# Reading the interface between a minibinder and thioredoxin

The starting design is a helical minibinder of 94 residues that rests against thioredoxin from Lacticaseibacillus through its first, second and fourth helices and both terminal loops. All structures and changes in binding described here are computed, not measured.

Target: MPQTVNTRTWQLTATQHKRVVLDLWAPWCGPCRMIAPMLETLEDELPVTVLRLNIDEDKTATDAFHVQSIPTLILFKDGKAFEKITGAYPKAQLEAHLRQSFQLEETRDDD

Starting binder: DDFELSEDERAAVEAFYEILEEDPDLYRQFNNLNNQQFRVRRRRADDDDDDDDDAEDELRRLRRQFRRFFRRLARRMSRRFVRLLWRIFFVPPQ

This is the structural model for those sequences.
């Protein structure tokens, strides 16, 4: 299940996993509610960790990444942010994008 | 909770984003409305002496624009799916 983070924990928690998708959302955001189940499913299917950050309660991440709309996903690899995905995509397209961005191949076991 | 979508709601969401992928004009309209809502909501971080008349008017206008957007969407997918999407967008969770 995706883990909830806050202002105090999102940066440290993003460094604790090899591949992180930081989901920036808010309760008033209908599209955020629409992609949340996709992210839960993708966390089960891909070797990634999903973190959820409510931006009504945090300005630090939206300032750091110059976020001007939600949903927005910030991708981290080995604790370093490397991509920002703004807007919502169909699940299949998001999955393909995540596989490419994290360089995941189905023919290879990790570790 | 905003993660409790039924399988029908999830299917409607998938169909919605597939249509947006194939129709850049609708996708741009959707993103534009979503960006405006984000800006209005974040501008209200401090609601002191300033009455919310302008912000409430802007949110009401955005709701009407979203309704027009969903009417356009109804030409591309089933009415049942559009009603599910509308509820996801505009019916607050408990």
């Amino acid at each position: 299940m995706p883990q909830t983070v806050n202002t105090r924990t999102w940066q440290l928690t993003a460094t604790q996993h090899k591949r992180v998708v930081l989901d920036l959302w808010a309760p008033w955001c209908g599209p955020c509610r629409m992609i949340a189940p996709m992210l839960e499913t993708l966390e089960d299917e891909l070797p990634v960790t999903v973190l959820r950050l409510n931006i009504d309660e945090d300005k630090t991440a939206t300032d750091a990444f110059h976020v001007q709309s939600i949903p927005t996903l910030i991708l981290f690899k080995d604790g370093k942010a490397f991509e920002k995905i703004t807007g919502a995509y169909p699940k299949a397209q998001l999955e393909a994008h995540l596989r490419q961005s994290f360089q995941l191949e189905e023919t290879r076991d990790d570790d | 909770d905003d993660f409790e979508l039924s399988e029908d709601e999830r299917a409607a969401v998938e169909a919605f984003y597939e249509i947006l992928e194939e129709d850049p004009d609708l996708y741009r309209q959707f993103n534009n409305l979503n960006n405006q809502q984000f800006r209005v909501r974040r501008r209200r971080a401090d609601d002191d002496d300033d009455d919310d008349d302008d912000a409430e008017d802007e949110l009401r206008r955005l709701r009407r624009q979203f309704r027009r957007f969903f009417r356009r969407l109804a030409r591309r997918m089933s009415r049942r799916f559009v009603r599910l999407l509308w509820r996801i967008f505009f019916v607050p969770p408990q």

Helix 2 lies across target W28 and the target's V67–I70 loop, while helices 1 and 4 meet target M34. Residues belong to the binder unless marked as the target's. Each step makes two substitutions in the incumbent, the best design so far, and they carry forward only where stated.

## Step 1: F16→M / F38→L

F16, in helix 1, has no lasting target contact; F38, in helix 2, nestles against target W28 and V67–I70. Is this variant a predicted upgrade or downgrade for binding?

Result: A downgrade. No reliable bound arrangement emerges, so the cause is uncertain, though losing F38's broad aromatic face is a plausible one.

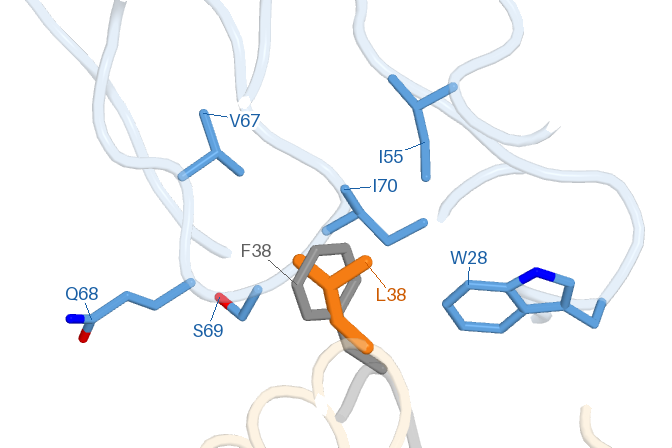
F38→L beside target W28 and V67–I70, with the old side chain gray, the new one orange and target residues blue. These views use one predicted model apiece and draw its polar contacts as dashes; the text counts only contacts that most of the models share.

## Step 2: Y27→A / N35→D

In helix 2, Y27 grazes target A88 and Y89, and N35 grazes target Q68 and S69. Which way does predicted binding move?

Result: It stays about flat. A27 loses contact, while D35 hydrogen-bonds to target S69. These effects may be small, or may cancel.

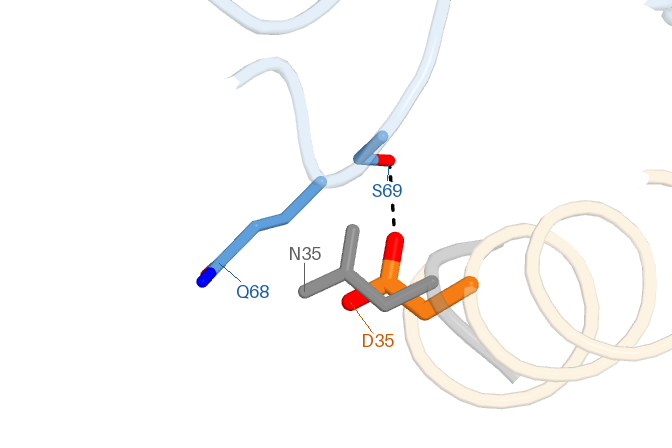
N35→D beside target Q68 and S69.

## Step 3: Y17→H / R42→Q

Y17, in helix 1, rests on target M34 and A88. R42, in helix 2, meets target I55 and hydrogen-bonds to target T62. Would these swaps upgrade modelled binding?

Result: No, they downgrade it, and the binder cannot be placed with confidence. Either shorter, polar replacement might cover nonpolar surface less well.

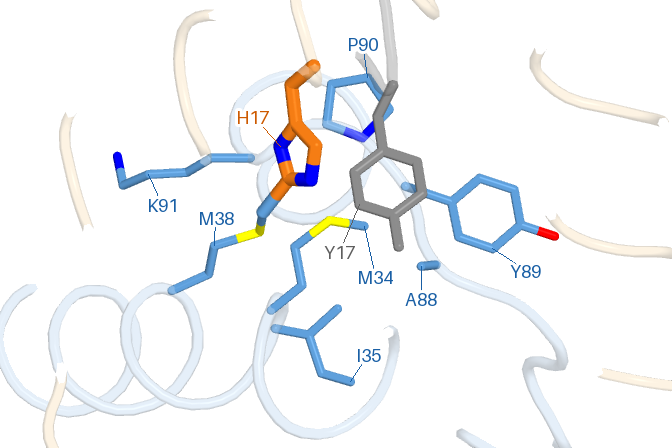
Y17→H near target M34, M38 and A88.

## Step 4: Y17→I / P93→Y

Y17 contacts target M34 and A88; P93, in the tail, brushes target R33. Could this pair boost predicted affinity?

Result: No, it likely stays level. I17 retains target M34 and Y93 makes no lasting contact. A nonpolar side chain seems able to stand in for Y17.

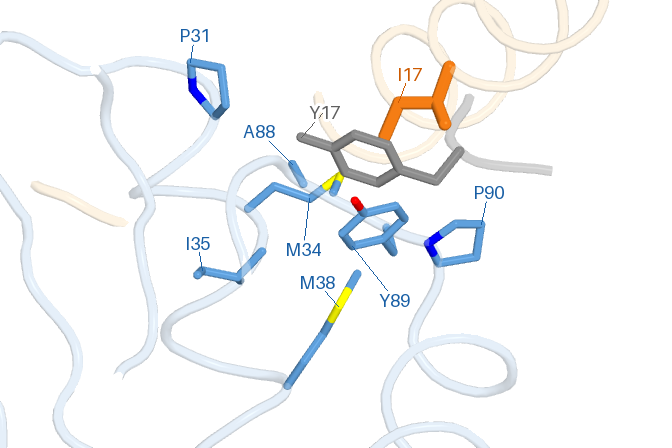
Y17→I near target M34, M38 and A88.

## Step 5: Q37→S / F38→L

These helix 2 neighbours both lean on target W28, and F38 also spans target V67–I70. Would the substitutions make the binder better?

Result: Probably not; it is predicted to be worse, with no trustworthy placement. Shrinking both side chains may leave the target's tryptophan poorly covered.

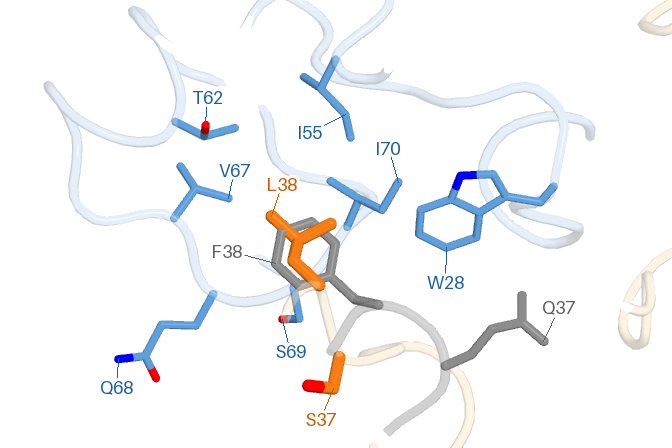
Q37→S / F38→L beside target W28 and V67–I70.

## Step 6: Y27→F / I88→V

Y27 skims target A88 and Y89. I88, in helix 4, touches target M34 and makes a backbone hydrogen bond to target R33. Is the prediction an upgrade or a downgrade?

Result: Neither; a sideways move. F27 still skims target A88, and V88 settles against target G30. Hydrogen bonds lost at positions 34 and 88 may be partly offset by one gained at D2.

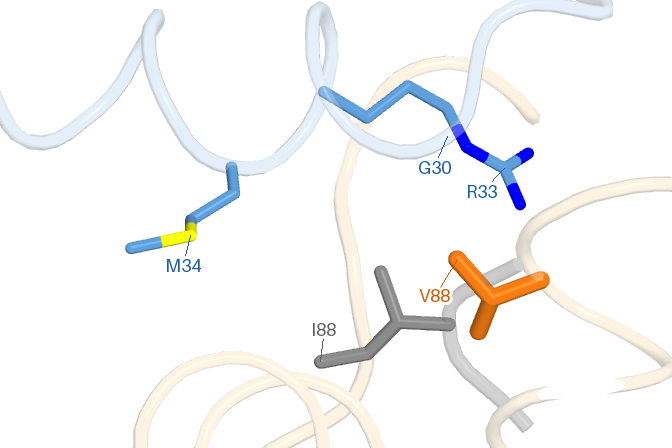
I88→V near target G30, R33 and M34.

## Step 7: F3→Y / R42→M

F3, in the opening loop, lies on target A36; R42 engages target I55 and T62. Where does computed binding go?

Result: Essentially nowhere. Y3 meets target R33, and M42 lies along target I55 and K59. Methionine's long chain may compensate for the lost hydrogen bond.

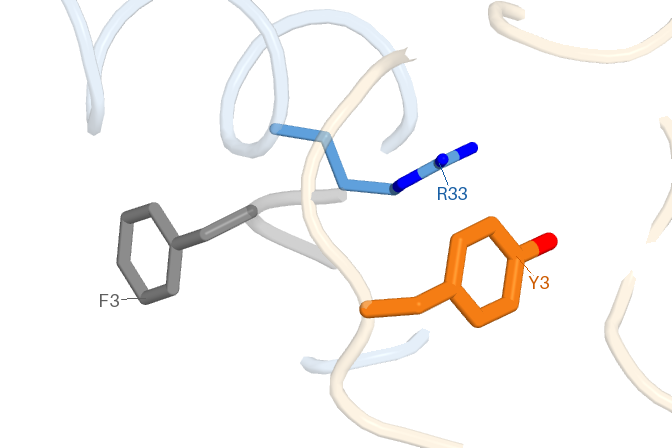
F3→Y near target R33, with the old binder overlaid on the new pose.

## Step 8: Y17→F / N35→Q

Y17 sits against target M34 and A88, while N35 only just reaches target Q68 and S69. Suppose both are swapped: is that a predicted upgrade?

Result: Yes, a large one, and this variant becomes the incumbent. F17 fits against target M38, A88, Y89 and P90, and Q35 against target S69. Removing the hydroxyl plausibly lets the ring settle into a largely nonpolar patch, though glutamine's extra reach may also contribute.

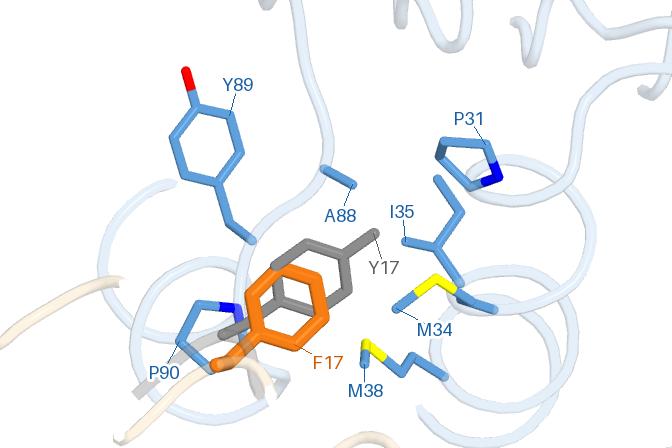
Y17→F among target M34, M38, A88, Y89 and P90.

## Step 9: Q35→H / I88→V

Q35 rests on target S69; I88 now touches target G30 and keeps its backbone bond to target R33. Could this pair strengthen predicted binding?

Result: No, it likely weakens it. H35 shifts to target Q68, hydrogen-bonding to its backbone, and V88 contacts target R33 and M34. Since valine is tolerated in step 6, histidine is the likelier cause.

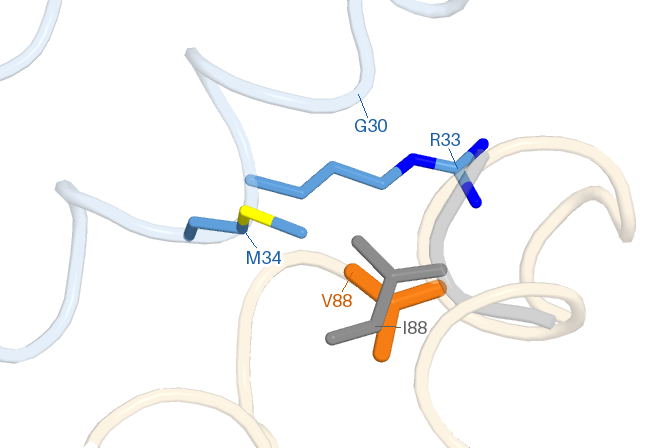
I88→V beside target G30, R33 and M34.

## Step 10: F30→Y / F38→L

F30, in helix 2, covers target P31; F38 covers target W28 and V67–I70. Would the binder improve?

Result: Probably not; the prediction is far worse. Y30 keeps target P31, but L38 loses target V67 and I70. Leucine may underfill this site, although a cost from the new hydroxyl cannot be excluded.

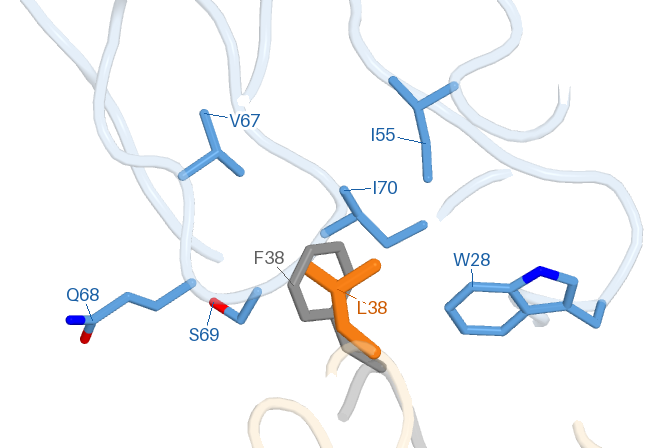
F38→L near target W28, V67 and I70.

## Step 11: R10→G / F38→I

R10, in helix 1, brushes target P37; F38 bridges target W28 and V67–I70. Should we expect an upgrade or a downgrade?

Result: A large predicted downgrade. G10 loses contact, and I38 misses target V67 and Q68. Branched isoleucine probably cannot mimic a flat ring, and glycine may also loosen the helix.

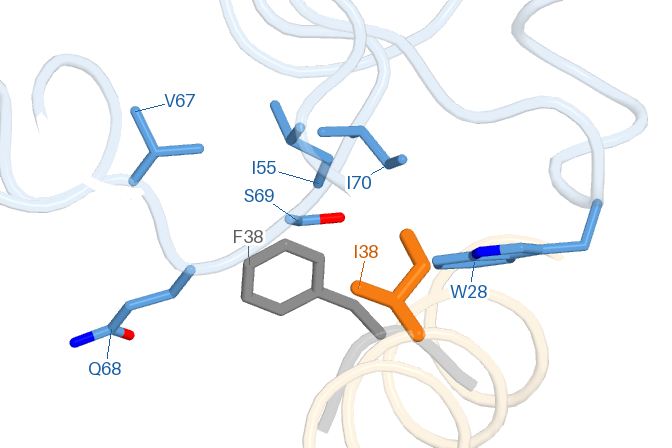
F38→I beside target W28 and V67–I70.

## Step 12: R42→A / P93→D

R42 lies against target I55 and T62, hydrogen-bonding to the latter; P93 now has no stable partner on the target. Which direction does modelled binding take?

Result: Downward. Neither replacement holds a contact, and D46 loses its salt bridge to target K59. Alanine is probably too short for this surface.

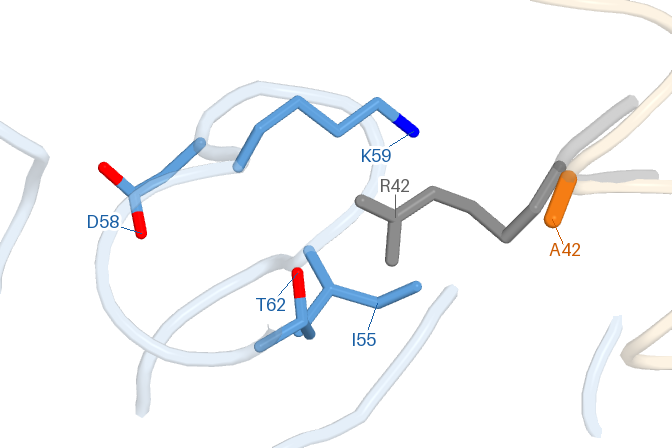
R42→A near target I55, K59 and T62.

## Step 13: R10→I / F30→M

R10 lightly touches target P37, and F30 presses on target P31. Would swapping them upgrade predicted binding?

Result: No, it is more of a wash. I10 loses contact and M30 only grazes target P31, while N34 regains a hydrogen bond to the backbone of target I70. Neither original side chain appears essential.

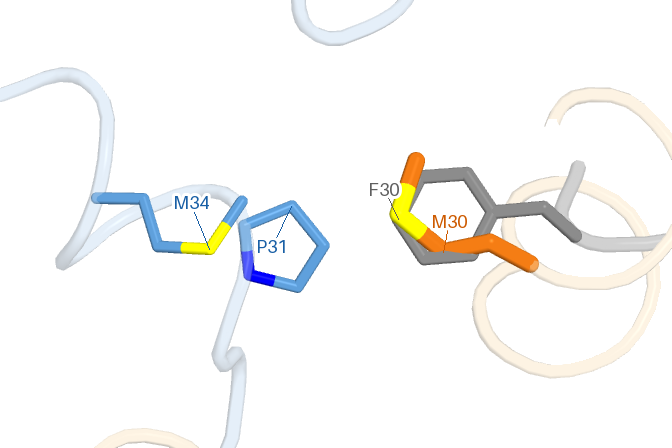
F30→M beside target P31 and M34.

## Step 14: Q37→N / R42→M

Q37 leans on target W28; R42 engages target I55 and T62. Could these substitutions raise computed affinity?

Result: No, it likely holds steady. N37 retains target W28, M42 meets target K59, and F38 picks up target I55. Length may matter more than charge at position 42.

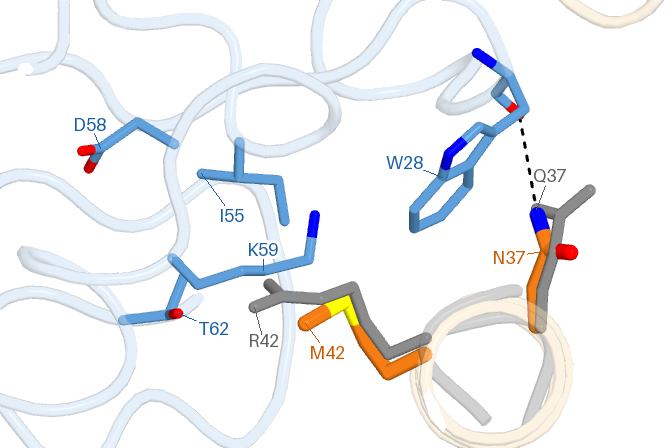
Q37→N / R42→M near target W28, I55, K59 and T62.

## Step 15: D2→E / F38→L

D2, in the opening loop, skims target R33; F38 sits between target W28 and V67–I70. Would this make a better binder?

Result: Probably not; predicted binding is far worse. E2 makes no lasting contact, and L38 loses target I70. With so mild a companion substitution, the missing ring is the likely cause.

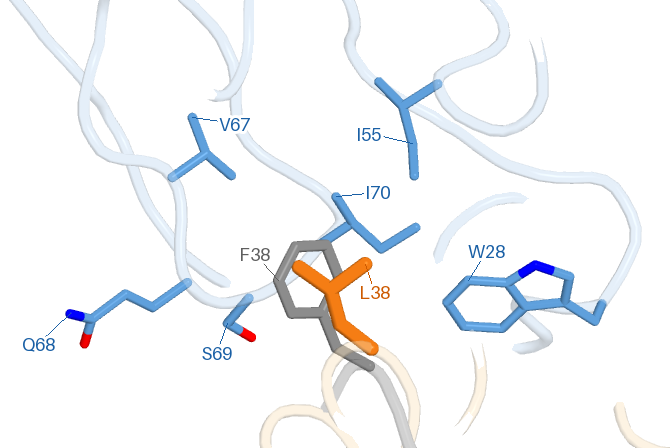
F38→L beside target W28 and V67–I70.

## Step 16: R41→H / V91→E

R41, in helix 2, lies against target W28; V91, in the tail, brushes target R33. Is modelled binding upgraded or downgraded?

Result: Upgraded, and both substitutions join the incumbent. H41 still meets target W28, while E91 has no stable contact. Histidine's ring may suit the tryptophan, but the contacts do not settle which substitution helps.

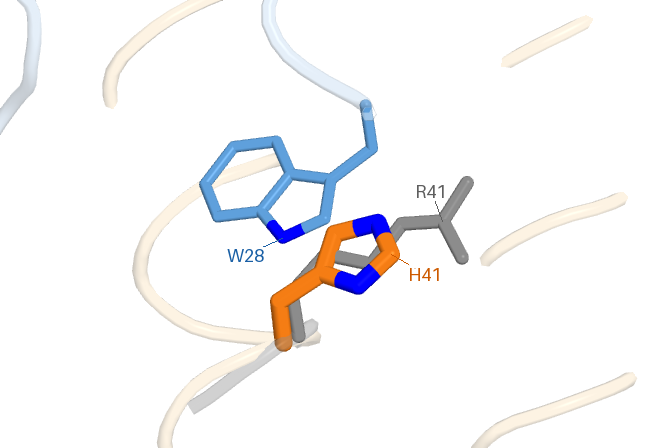
R41→H beside target W28.

## Step 17: F3→Y / F89→L

F3 now rests on target W25, A36 and R52; F89, in helix 4, covers target G30, P31 and M34. Which way does predicted binding shift?

Result: Downward. Y3 trades its partners for target R33, while L89 keeps the same neighbours. Tyrosine is tolerated in step 7 but has more contacts to forfeit here, so either it or the smaller leucine could be responsible.

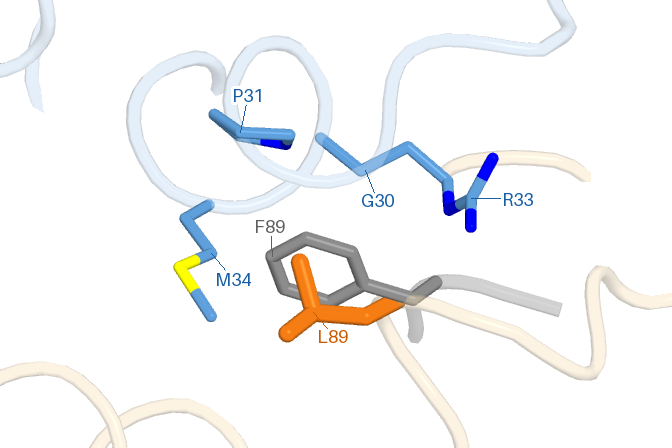
F89→L near target G30, P31 and M34.

## Step 18: F3→L / F81→H

F3 contacts target W25, A36 and R52; F81, in helix 4, has no persistent target contact. Suppose both are replaced: is an upgrade predicted?

Result: No, roughly a draw. L3 keeps target A36 and R52, and H81 stays off the interface. Leucine seems to supply enough nonpolar surface here.

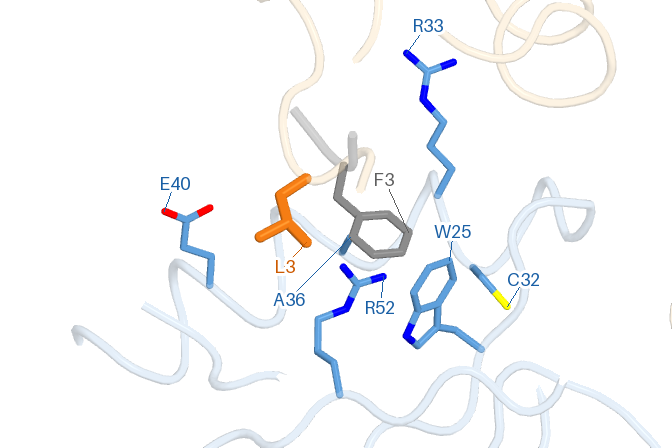
F3→L near target W25, A36 and R52.

## The final design

The best design comes from step 16. It carries Y17→F / N35→Q / R41→H / V91→E, has a confidently modelled interface, and is predicted to bind far better than the start.

Final binder: DDFELSEDERAAVEAFFEILEEDPDLYRQFNNLNQQQFRVHRRRADDDDDDDDDAEDELRRLRRQFRRFFRRLARRMSRRFVRLLWRIFFEPPQ

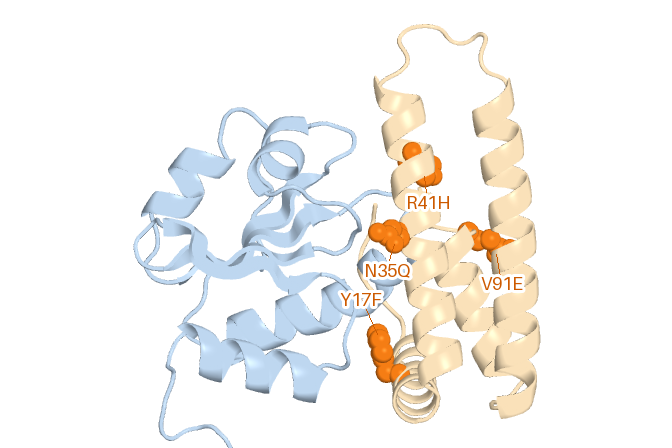
The final complex, with the target pale blue, the binder pale orange and side chains that differ from the start as orange spheres.

## What this target wants

The predictions favor two phenylalanines: F38 against target W28 and V67–I70, and F17 against target M34, M38 and A88–P90. Around them they favor Q35 on target S69 and H41 on target W28, although F17 shares its credit with Q35, and H41 with E91.

Supporting positions appear to need a long side chain at 42, such as arginine or methionine, an amide at 37, and a nonpolar residue at 3. Phenylalanine is the safer choice at 89, over target G30, P31 and M34. Positions 10, 27 and 81 look more forgiving.

Above all, the predictions argue against leucine or isoleucine at 38, since every pair containing either fares worse. More tentatively, they disfavor histidine at 17 or 35 and alanine at 42. Covering the target's nonpolar patches with well-fitting side chains appears to count for more than adding hydrogen bonds.